# Substitutions in a nanobody directed at a Devosia DUF6894 protein

The site chosen on the DUF6894 domain-containing protein from Devosia poses a mixed chemical problem. Its helices, strands and loops place methionine, leucine and aromatic side chains among acidic residues, glutamines and an arginine. A binder must cover the nonpolar surface without stranding polar groups away from water or a bonding partner. Every structure and effect described here is predicted, and none is measured.

Target sequence, possibly one domain of the protein: MPRYFFHVRDGQYLPDLSGTLCESDEQARAQAISAASEMIVQLGARFFDLRGWQMRVEEEGGRPLFTLYFSGLIVAAE

Starting nanobody (VHH): QVQLVESGGGLVQAGGTLKLSCAASGSIVSINLLAWYRQAPGKQRELVASITSGDSTYYADSVKGRFTISKDNAENTLYLRMNSLKPEDTAVYYCKALRLRGPRLYAYWGQGTQVTVSS

Numbering is sequential along each chain and follows no antibody scheme. Of the nanobody's three binding loops, CDR1 places Asn32 against target Met39. In CDR2, Ser53 hydrogen bonds to target Asp10, while Ser50 bonds to target Arg46 and Tyr58 rests against it. CDR3 adds nonpolar contacts through Leu98, Leu100, Pro103 and Leu105.

All substitutions are in the nanobody, and target residues are identified as such. Each mutant is built from and compared with the current lead, initially the starting sequence.

## Asn32 to Leu, Leu33 to Ile, Leu100 to Gly and Leu105 to Asp

These CDR1 and CDR3 substitutions give a large predicted loss, with no reliable model of the complex. In the current lead, Leu100 rests on target Trp53 and Leu105 on target Glu38 and Met39. Glycine removes one nonpolar side chain, and aspartate would put like charges together. Either could be responsible, as could the changes beside target Met39 in CDR1.

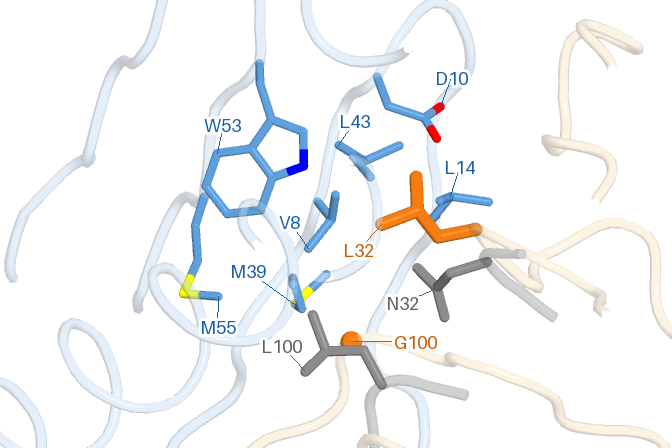
Asn32 to Leu and Leu100 to Gly near target Met39 and Trp53, with old side chains in gray, new ones in orange and target residues in blue. Dashes in these pictures mark polar contacts in a single prediction; the text follows the consensus of the predictions, so the two can differ.

## Ile31 to Asp, Asn32 to Ser and Thr52 to Ser

The mutant is predicted to bind much worse, and its placement is uncertain. Ile31 in CDR1 has no steady contact, and Thr52 in CDR2 only grazes target Leu43 and Arg46. Shortening Asn32 may uncover target Met39, although the new charge at 31 could also disturb the loop.

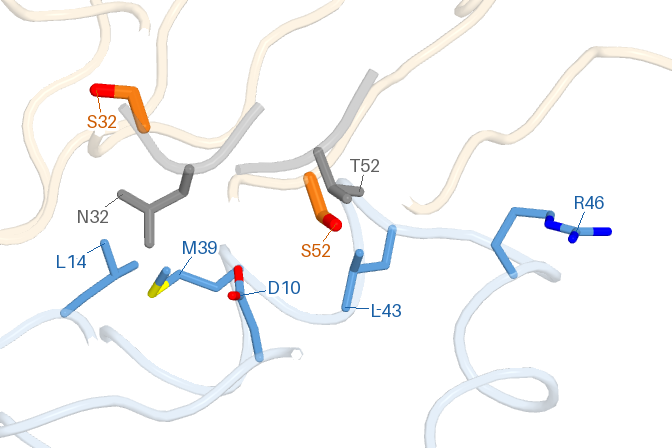
Asn32 to Ser and Thr52 to Ser near target Met39, Leu43 and Arg46.

## Leu33 to Tyr, Thr57 to Tyr, Pro103 to Glu and Leu105 to Arg

A large predicted loss follows, without a dependable pose. The tyrosines add bulk at lightly engaged CDR1 and CDR2 positions. In CDR3, charges replace Leu105 and Pro103, which lies against target Phe6, Thr20 and Gln31. Arginine might pair with target Glu38, but burying charges is probably costly.

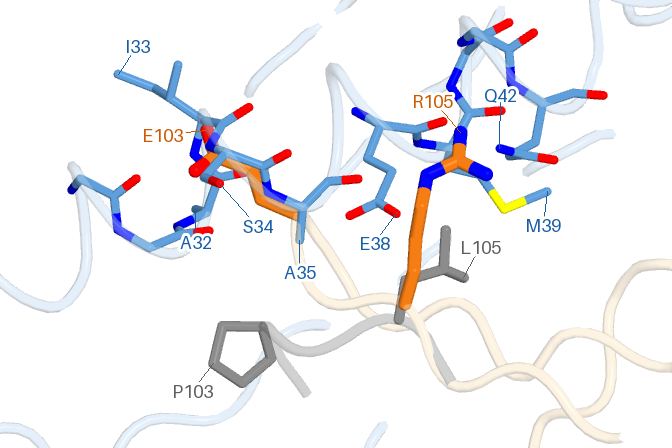
Pro103 to Glu and Leu105 to Arg, laid onto the earlier design's pose, near target Gln31, Glu38 and Met39.

## Leu33 to Met and Ser53 to Asn

This pair is predicted to bind worse, and no clear pose emerges. Leu33 skims target Met39, Gln42 and Arg46, and Ser53 bonds to target Asp10. Asparagine can also donate a hydrogen bond, but may be too large here, while methionine adds length and flexibility.

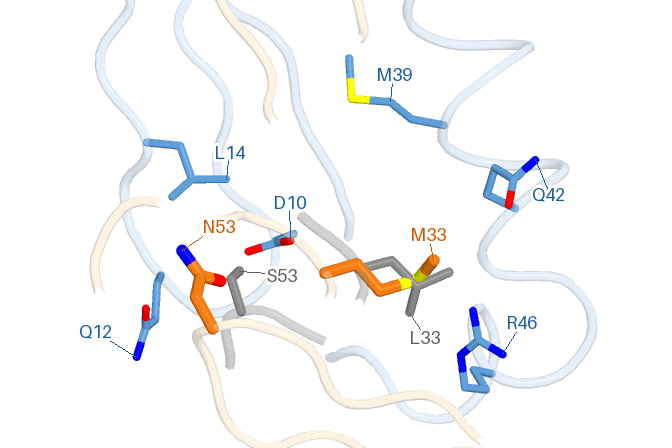
Ser53 to Asn and Leu33 to Met near target Asp10, Met39 and Gln42.

## Val29 to Ser, Ser30 to Arg and Asp55 to Gly

Together these give a predicted gain, and the mutant becomes the current lead. Val29 and Ser30 in CDR1 only brush the target loop around Gln12 and Leu14. Their replacements engage it: Ser29 makes a backbone hydrogen bond with target Gln12, and Arg30 bonds to the backbone of target Pro15. These bonds plausibly outweigh the loss of the one between Ser50 and target Arg46. Position 55 in CDR2 has no steady contact before or after, though removing its charge may help near an acidic surface.

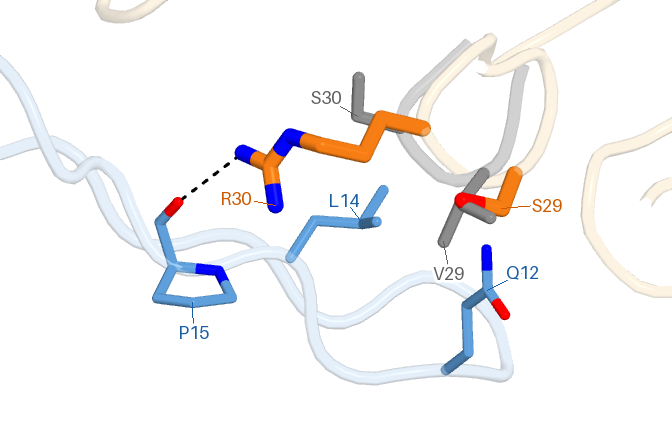
Val29 to Ser and Ser30 to Arg beside target Gln12, Leu14 and Pro15.

## Ser29 to Phe, Arg30 to Ser, Asn32 to Ser and Pro103 to Leu

Predicted binding falls sharply, and the nanobody cannot be placed reliably. Both residues that have just gained hydrogen bonds are replaced, and Asn32 is shortened again. Leucine preserves the nonpolar character of Pro103 but lacks the ring that may hold CDR3 against target Phe6.

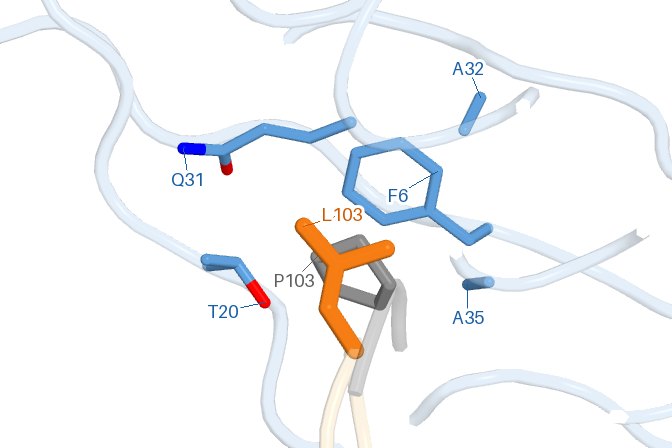
Pro103 to Leu near target Phe6, Thr20 and Gln31.

## Ser29 to Thr, Arg30 to Lys and Leu100 to Tyr

The result is a large predicted loss with no trustworthy pose. Threonine keeps the hydroxyl and lysine the charge, but lysine may not reproduce arginine's bond to the backbone of target Pro15. Tyrosine may also be too large for the space Leu100 occupies beside target Trp53.

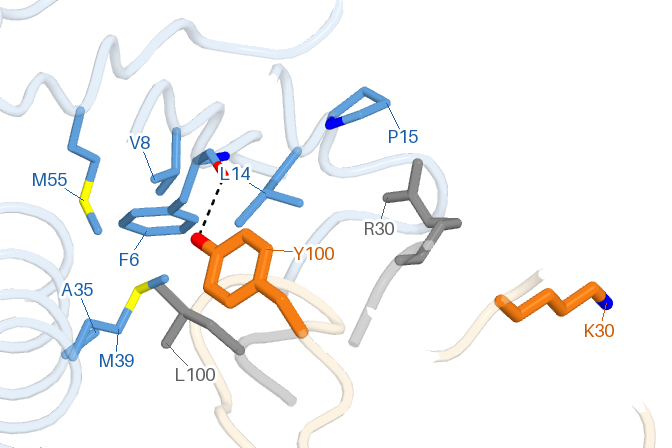
Leu100 to Tyr and Arg30 to Lys near target Phe6, Leu14, Pro15 and Met39.

## Ser29 to Thr, Leu33 to Ala and Ser53 to Asn

This mutant is predicted to bind far worse, and its orientation is unresolved. Leu33 lies against target Gln42 in the current lead, a contact alanine is probably too short to keep. Asn53 accompanies a predicted loss again, consistent with crowding near target Asp10, but neither it nor Thr29 is tested alone.

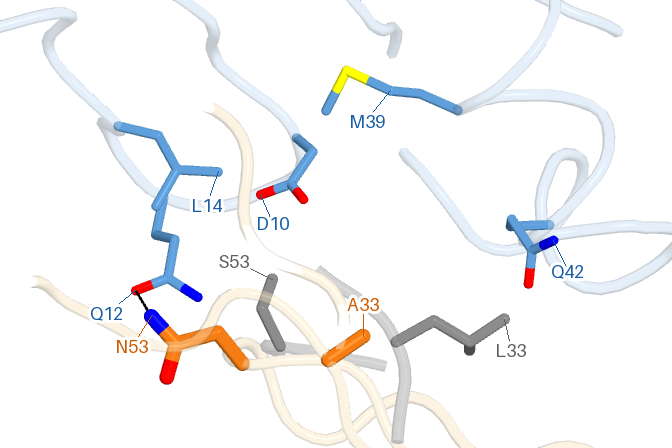
Ser53 to Asn and Leu33 to Ala near target Asp10 and Gln42.

## Ser29 to Phe, Arg30 to Ser, Thr52 to Ser and Ala107 to Glu

The combination brings a large predicted loss and no settled pose. Thr52 touches the target only lightly, and Ala107 in CDR3 has no steady contact. The likelier cause is in CDR1, where the residues bonded to target Gln12 and Pro15 give way to a bulky ring and a short hydroxyl.

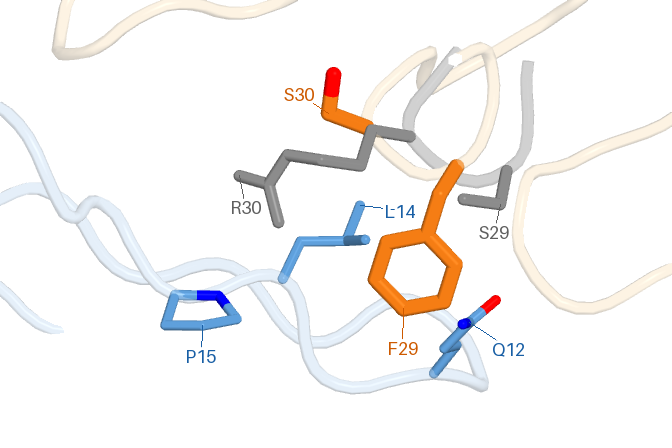
Ser29 to Phe and Arg30 to Ser beside target Gln12, Leu14 and Pro15.

## Leu33 to Val, Thr52 to Leu, Ser53 to Gly and Leu98 to Val

Changed in all three loops, this mutant is predicted to bind better and becomes the current lead. Leu52 lies against target Leu43 and Arg46, which threonine only grazes, and leucine suits both a nonpolar neighbor and arginine's hydrocarbon stem. Val33 gives up close contact with target Gln42, but Leu105 gains it, and Val98 meets both target Gln42 and Met39.

The hydrogen bonds from position 53 to target Asp10 and from Ser29 to target Gln12 disappear, so neither is indispensable. Better packing probably compensates, although no single substitution can be credited.

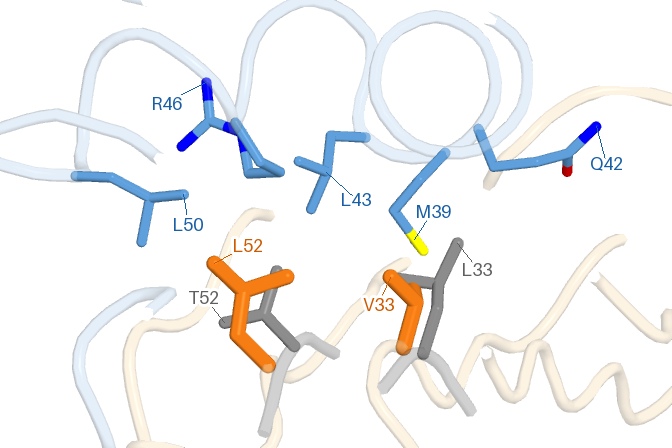
Thr52 to Leu and Leu33 to Val near target Met39, Gln42, Leu43 and Arg46.

## Val98 to Leu and Gly102 to Arg

These CDR3 substitutions produce a large predicted loss and leave the pose in doubt. Leucine occupies position 98 in the earlier leads, so suspicion falls on arginine. Gly102 passes close to target Phe6, Asp16, Thr20 and Met55, where a long, charged side chain may be hard to accommodate.

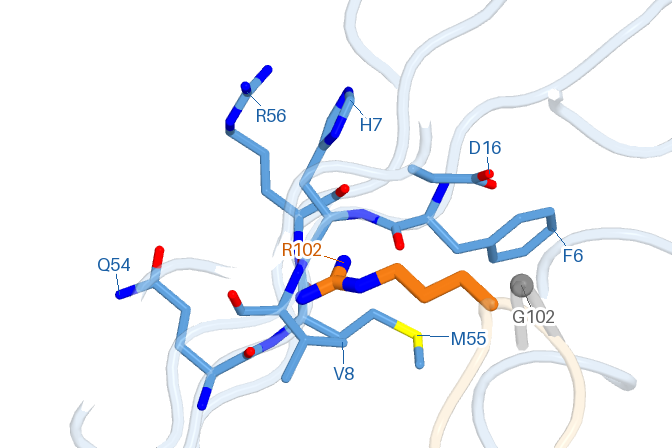
Gly102 to Arg, laid onto the earlier design's pose, near target Phe6, Asp16 and Met55.

## Ser50 to Thr and Leu52 to Ser

With both CDR2 substitutions, the nanobody is predicted to bind much worse. Position 50 grazes target Arg46 as either residue. Ser52 hydrogen bonds to that arginine but surrenders leucine's packing against it and target Leu43. Ser29 regains its bond to target Gln12, while Arg30 loses its packing on target Leu14 and Asn32 loses a bond it makes to target Asp10 in the current lead. The exchange suggests that a hydrogen bond at 52 is a poor replacement for nonpolar bulk.

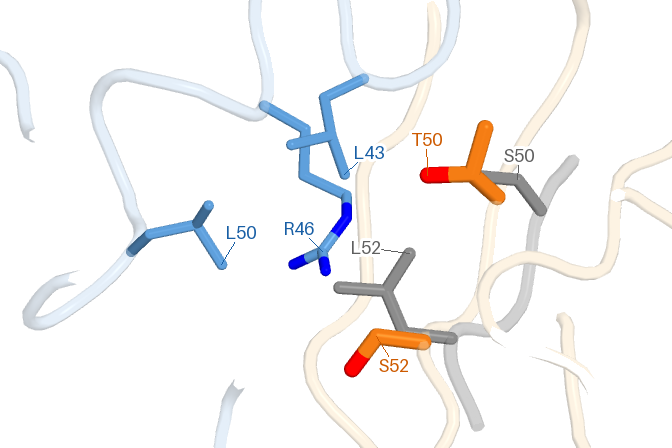
Leu52 to Ser and Ser50 to Thr near target Leu43, Arg46 and Leu50.

## Gly54 to Gln and Val98 to Leu

A predicted gain makes this mutant the current lead. Gly54 in CDR2 merely brushes target Gln12, whereas glutamine lies along target Gly11 and Leu50 and hydrogen bonds to the backbone of target Asp49. Its length and neutral amide suit this partly polar surface. Leu98 keeps the contact with target Gln42 but loses valine's packing on target Met39, so Gln54 is the likelier source of the gain. Leucine's acceptance here also strengthens the case against Arg102.

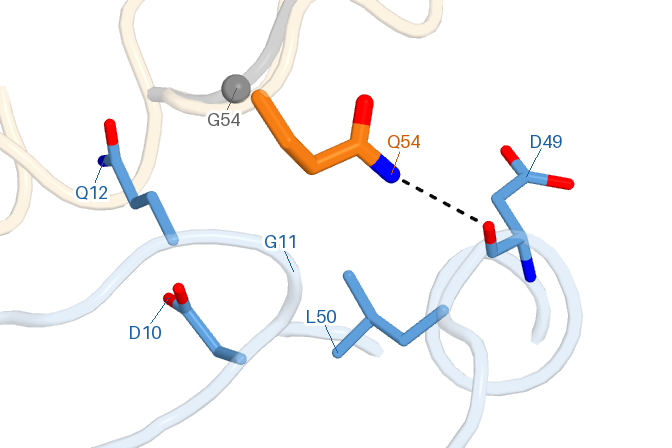
Gly54 to Gln among target Gly11, Asp49 and Leu50.

## Gly53 to Ala, Leu100 to Thr and Pro103 to Arg

The predicted loss is large, and no convincing complex forms. Alanine adds only a methyl group near target Gln12. The CDR3 changes are more drastic, putting a short polar residue opposite target Trp53 and a charge opposite target Phe6, and they probably disrupt nonpolar packing.

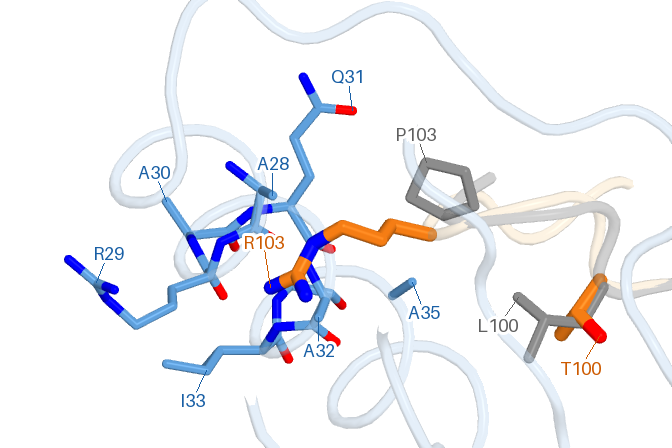
Pro103 to Arg and Leu100 to Thr, laid onto the earlier design's pose, near target Gln31, Ala32 and Ala35.

## Pro103 to Val and Leu105 to Ala

Confined to CDR3, this pair is predicted to bind far worse and yields no reliable pose. Valine lacks proline's backbone constraint, and alanine is unlikely to span target Glu38, Met39 and Gln42 as Leu105 does. Both replacements are nonpolar, suggesting that shape and size matter as well.

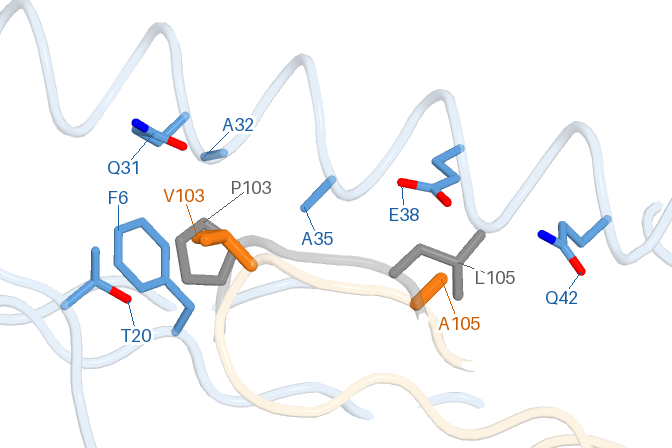
Pro103 to Val and Leu105 to Ala near target Phe6, Gln31, Glu38 and Gln42.

## Asn32 to Pro, Ser56 to Ala, Leu100 to Ile and Arg104 to Tyr

The mutant shows a large predicted loss, with its placement undetermined. Proline cannot donate Asn32's hydrogen bond to target Asp10 and may distort CDR1. Isoleucine changes the branching opposite target Trp53. Ser56 rests on target Asp49 and Arg104 grazes target Ala35, so their replacement could contribute too.

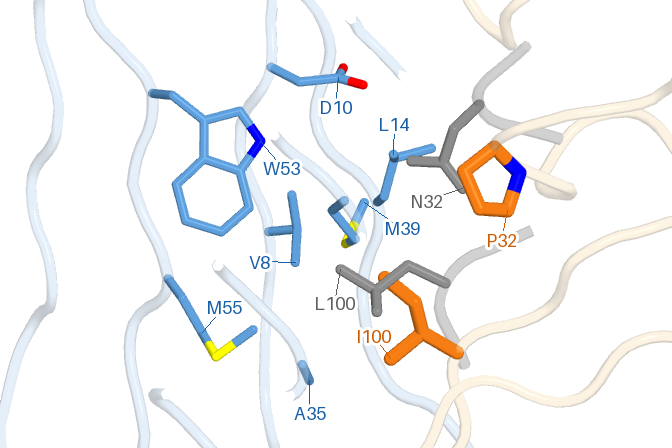
Leu100 to Ile and Asn32 to Pro near target Asp10, Met39 and Trp53.

## Arg30 to Ser, Val33 to Leu, Leu52 to Val and Gln54 to Gly

Three reversions and a smaller residue at 52 are predicted to bind much worse. Ser30 only brushes target Leu14 and makes no bond to target Pro15, while Leu33 remains marginal. Val52 keeps leucine's contact with target Leu50 but not with target Arg46, and Gly54 loses glutamine's packing and hydrogen bond. Ser56 and Leu100 also lose their packing on target Asp49 and Trp53, suggesting a general loosening of the interface.

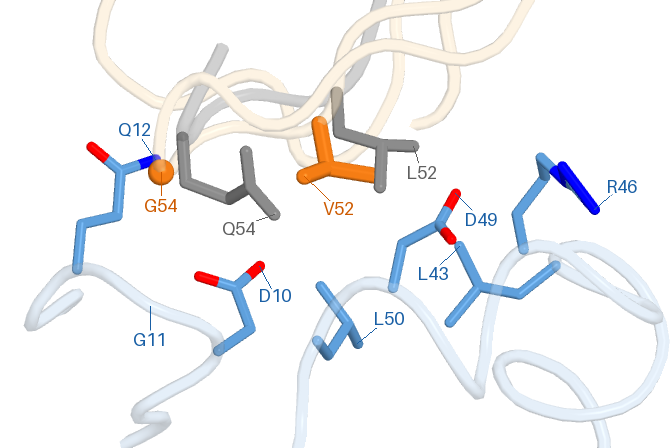
Gln54 to Gly and Leu52 to Val near target Gly11, Arg46, Asp49 and Leu50.

## Arg30 to Met, Gly53 to Ser, Gln54 to Trp and Pro103 to Met

These substitutions incur a large predicted loss, and the pose is uncertain. Methionine might cover target Leu14 but lacks Arg30's side-chain hydrogen bond donors. Tryptophan may crowd target Gly11 and Leu50, especially with serine restored next door, and a flexible side chain replaces the ring of Pro103.

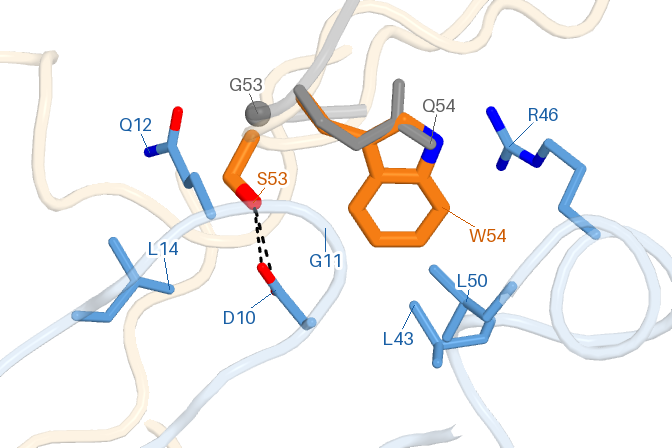
Gln54 to Trp and Gly53 to Ser near target Asp10, Gly11, Gln12 and Leu50.

## Val33 to Leu, Leu52 to Tyr, Ser56 to His and Gly102 to Met

This mutant is predicted to bind far worse, despite several new contacts. Tyr52 hydrogen bonds to target Asp10 and lies against it and target Leu43 and Leu50. Met102 meets target Phe6, Gln31 and Ala35, showing that a side chain can fit there, and Gln54 gains packing on target Gln12.

However, Leu33 has no steady contact and His56 only grazes target Asp49. Packing on target Arg46 by position 52 and on target Leu14 by Arg30 is lost, as are the hydrogen bonds from Asn32 to target Asp10 and from Gln54 to target Asp49. The larger residues may displace better contacts than they create.

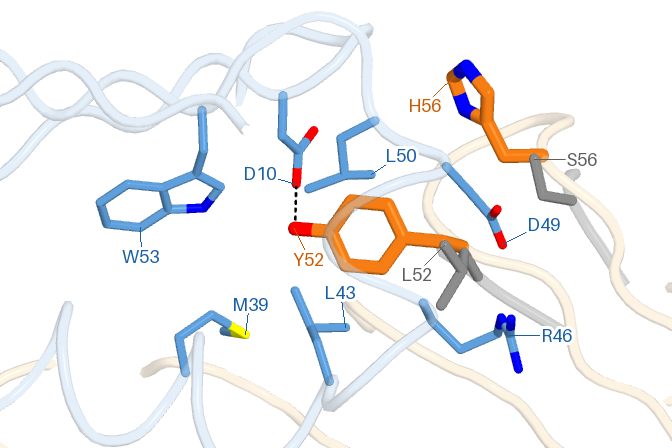
Leu52 to Tyr and Ser56 to His near target Asp10, Leu43, Asp49 and Leu50.

## The final design

The best design is the lead produced by Gly54 to Gln and Val98 to Leu. It carries Val29 to Ser, Ser30 to Arg, Leu33 to Val, Thr52 to Leu, Ser53 to Gly, Gly54 to Gln and Asp55 to Gly, with Leu98 restored. It is predicted to bind far better than the starting nanobody, and its interface is modelled with confidence.

Final sequence: QVQLVESGGGLVQAGGTLKLSCAASGSISRINVLAWYRQAPGKQRELVASILGQGSTYYADSVKGRFTISKDNAENTLYLRMNSLKPEDTAVYYCKALRLRGPRLYAYWGQGTQVTVSS

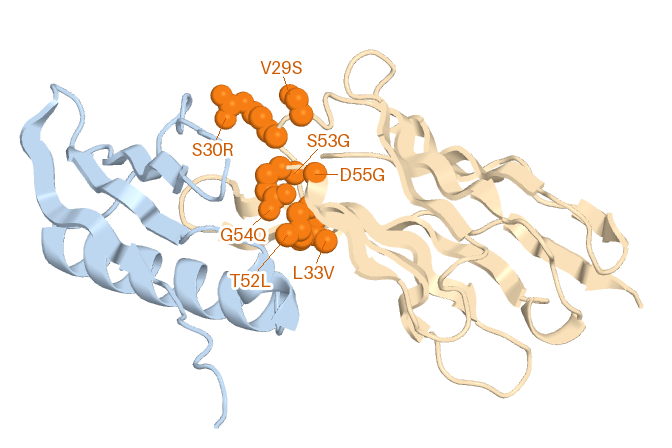
The whole final complex, with the target in pale blue, the nanobody in pale orange and side chains that differ from the start as orange spheres.

## What this target asks of a binder

The predictions favor a closely fitted, nonpolar CDR3: Leu100 on target Trp53, Pro103 on target Phe6, Thr20 and Gln31, and Leu105 across target Glu38, Met39 and Gln42. Position 98 accepts leucine or valine against target Gln42. In CDR2, they favor a medium-sized aliphatic residue, Leu52, against target Arg46 and Leu50, alongside Tyr58 on target Arg46 and Ser56 on target Asp49.

Toward the target's loops, the favored side chains both pack and hydrogen bond. Arg30 covers target Leu14 and bonds to the backbone of target Pro15, Asn32 links target Asp10 and Met39, and Gln54 lies on target Gly11 and Leu50 while bonding to the backbone of target Asp49.

The predictions disfavor new charges in the contacting part of CDR3, any tested replacement of Asn32, Leu100, Pro103 or Leu105, shorter residues at 30, 52 and 54, and aromatic bulk at 52 or 54. Because every mutant combines substitutions, these preferences are inferred from combinations, and whether any of the designs actually binds remains unknown.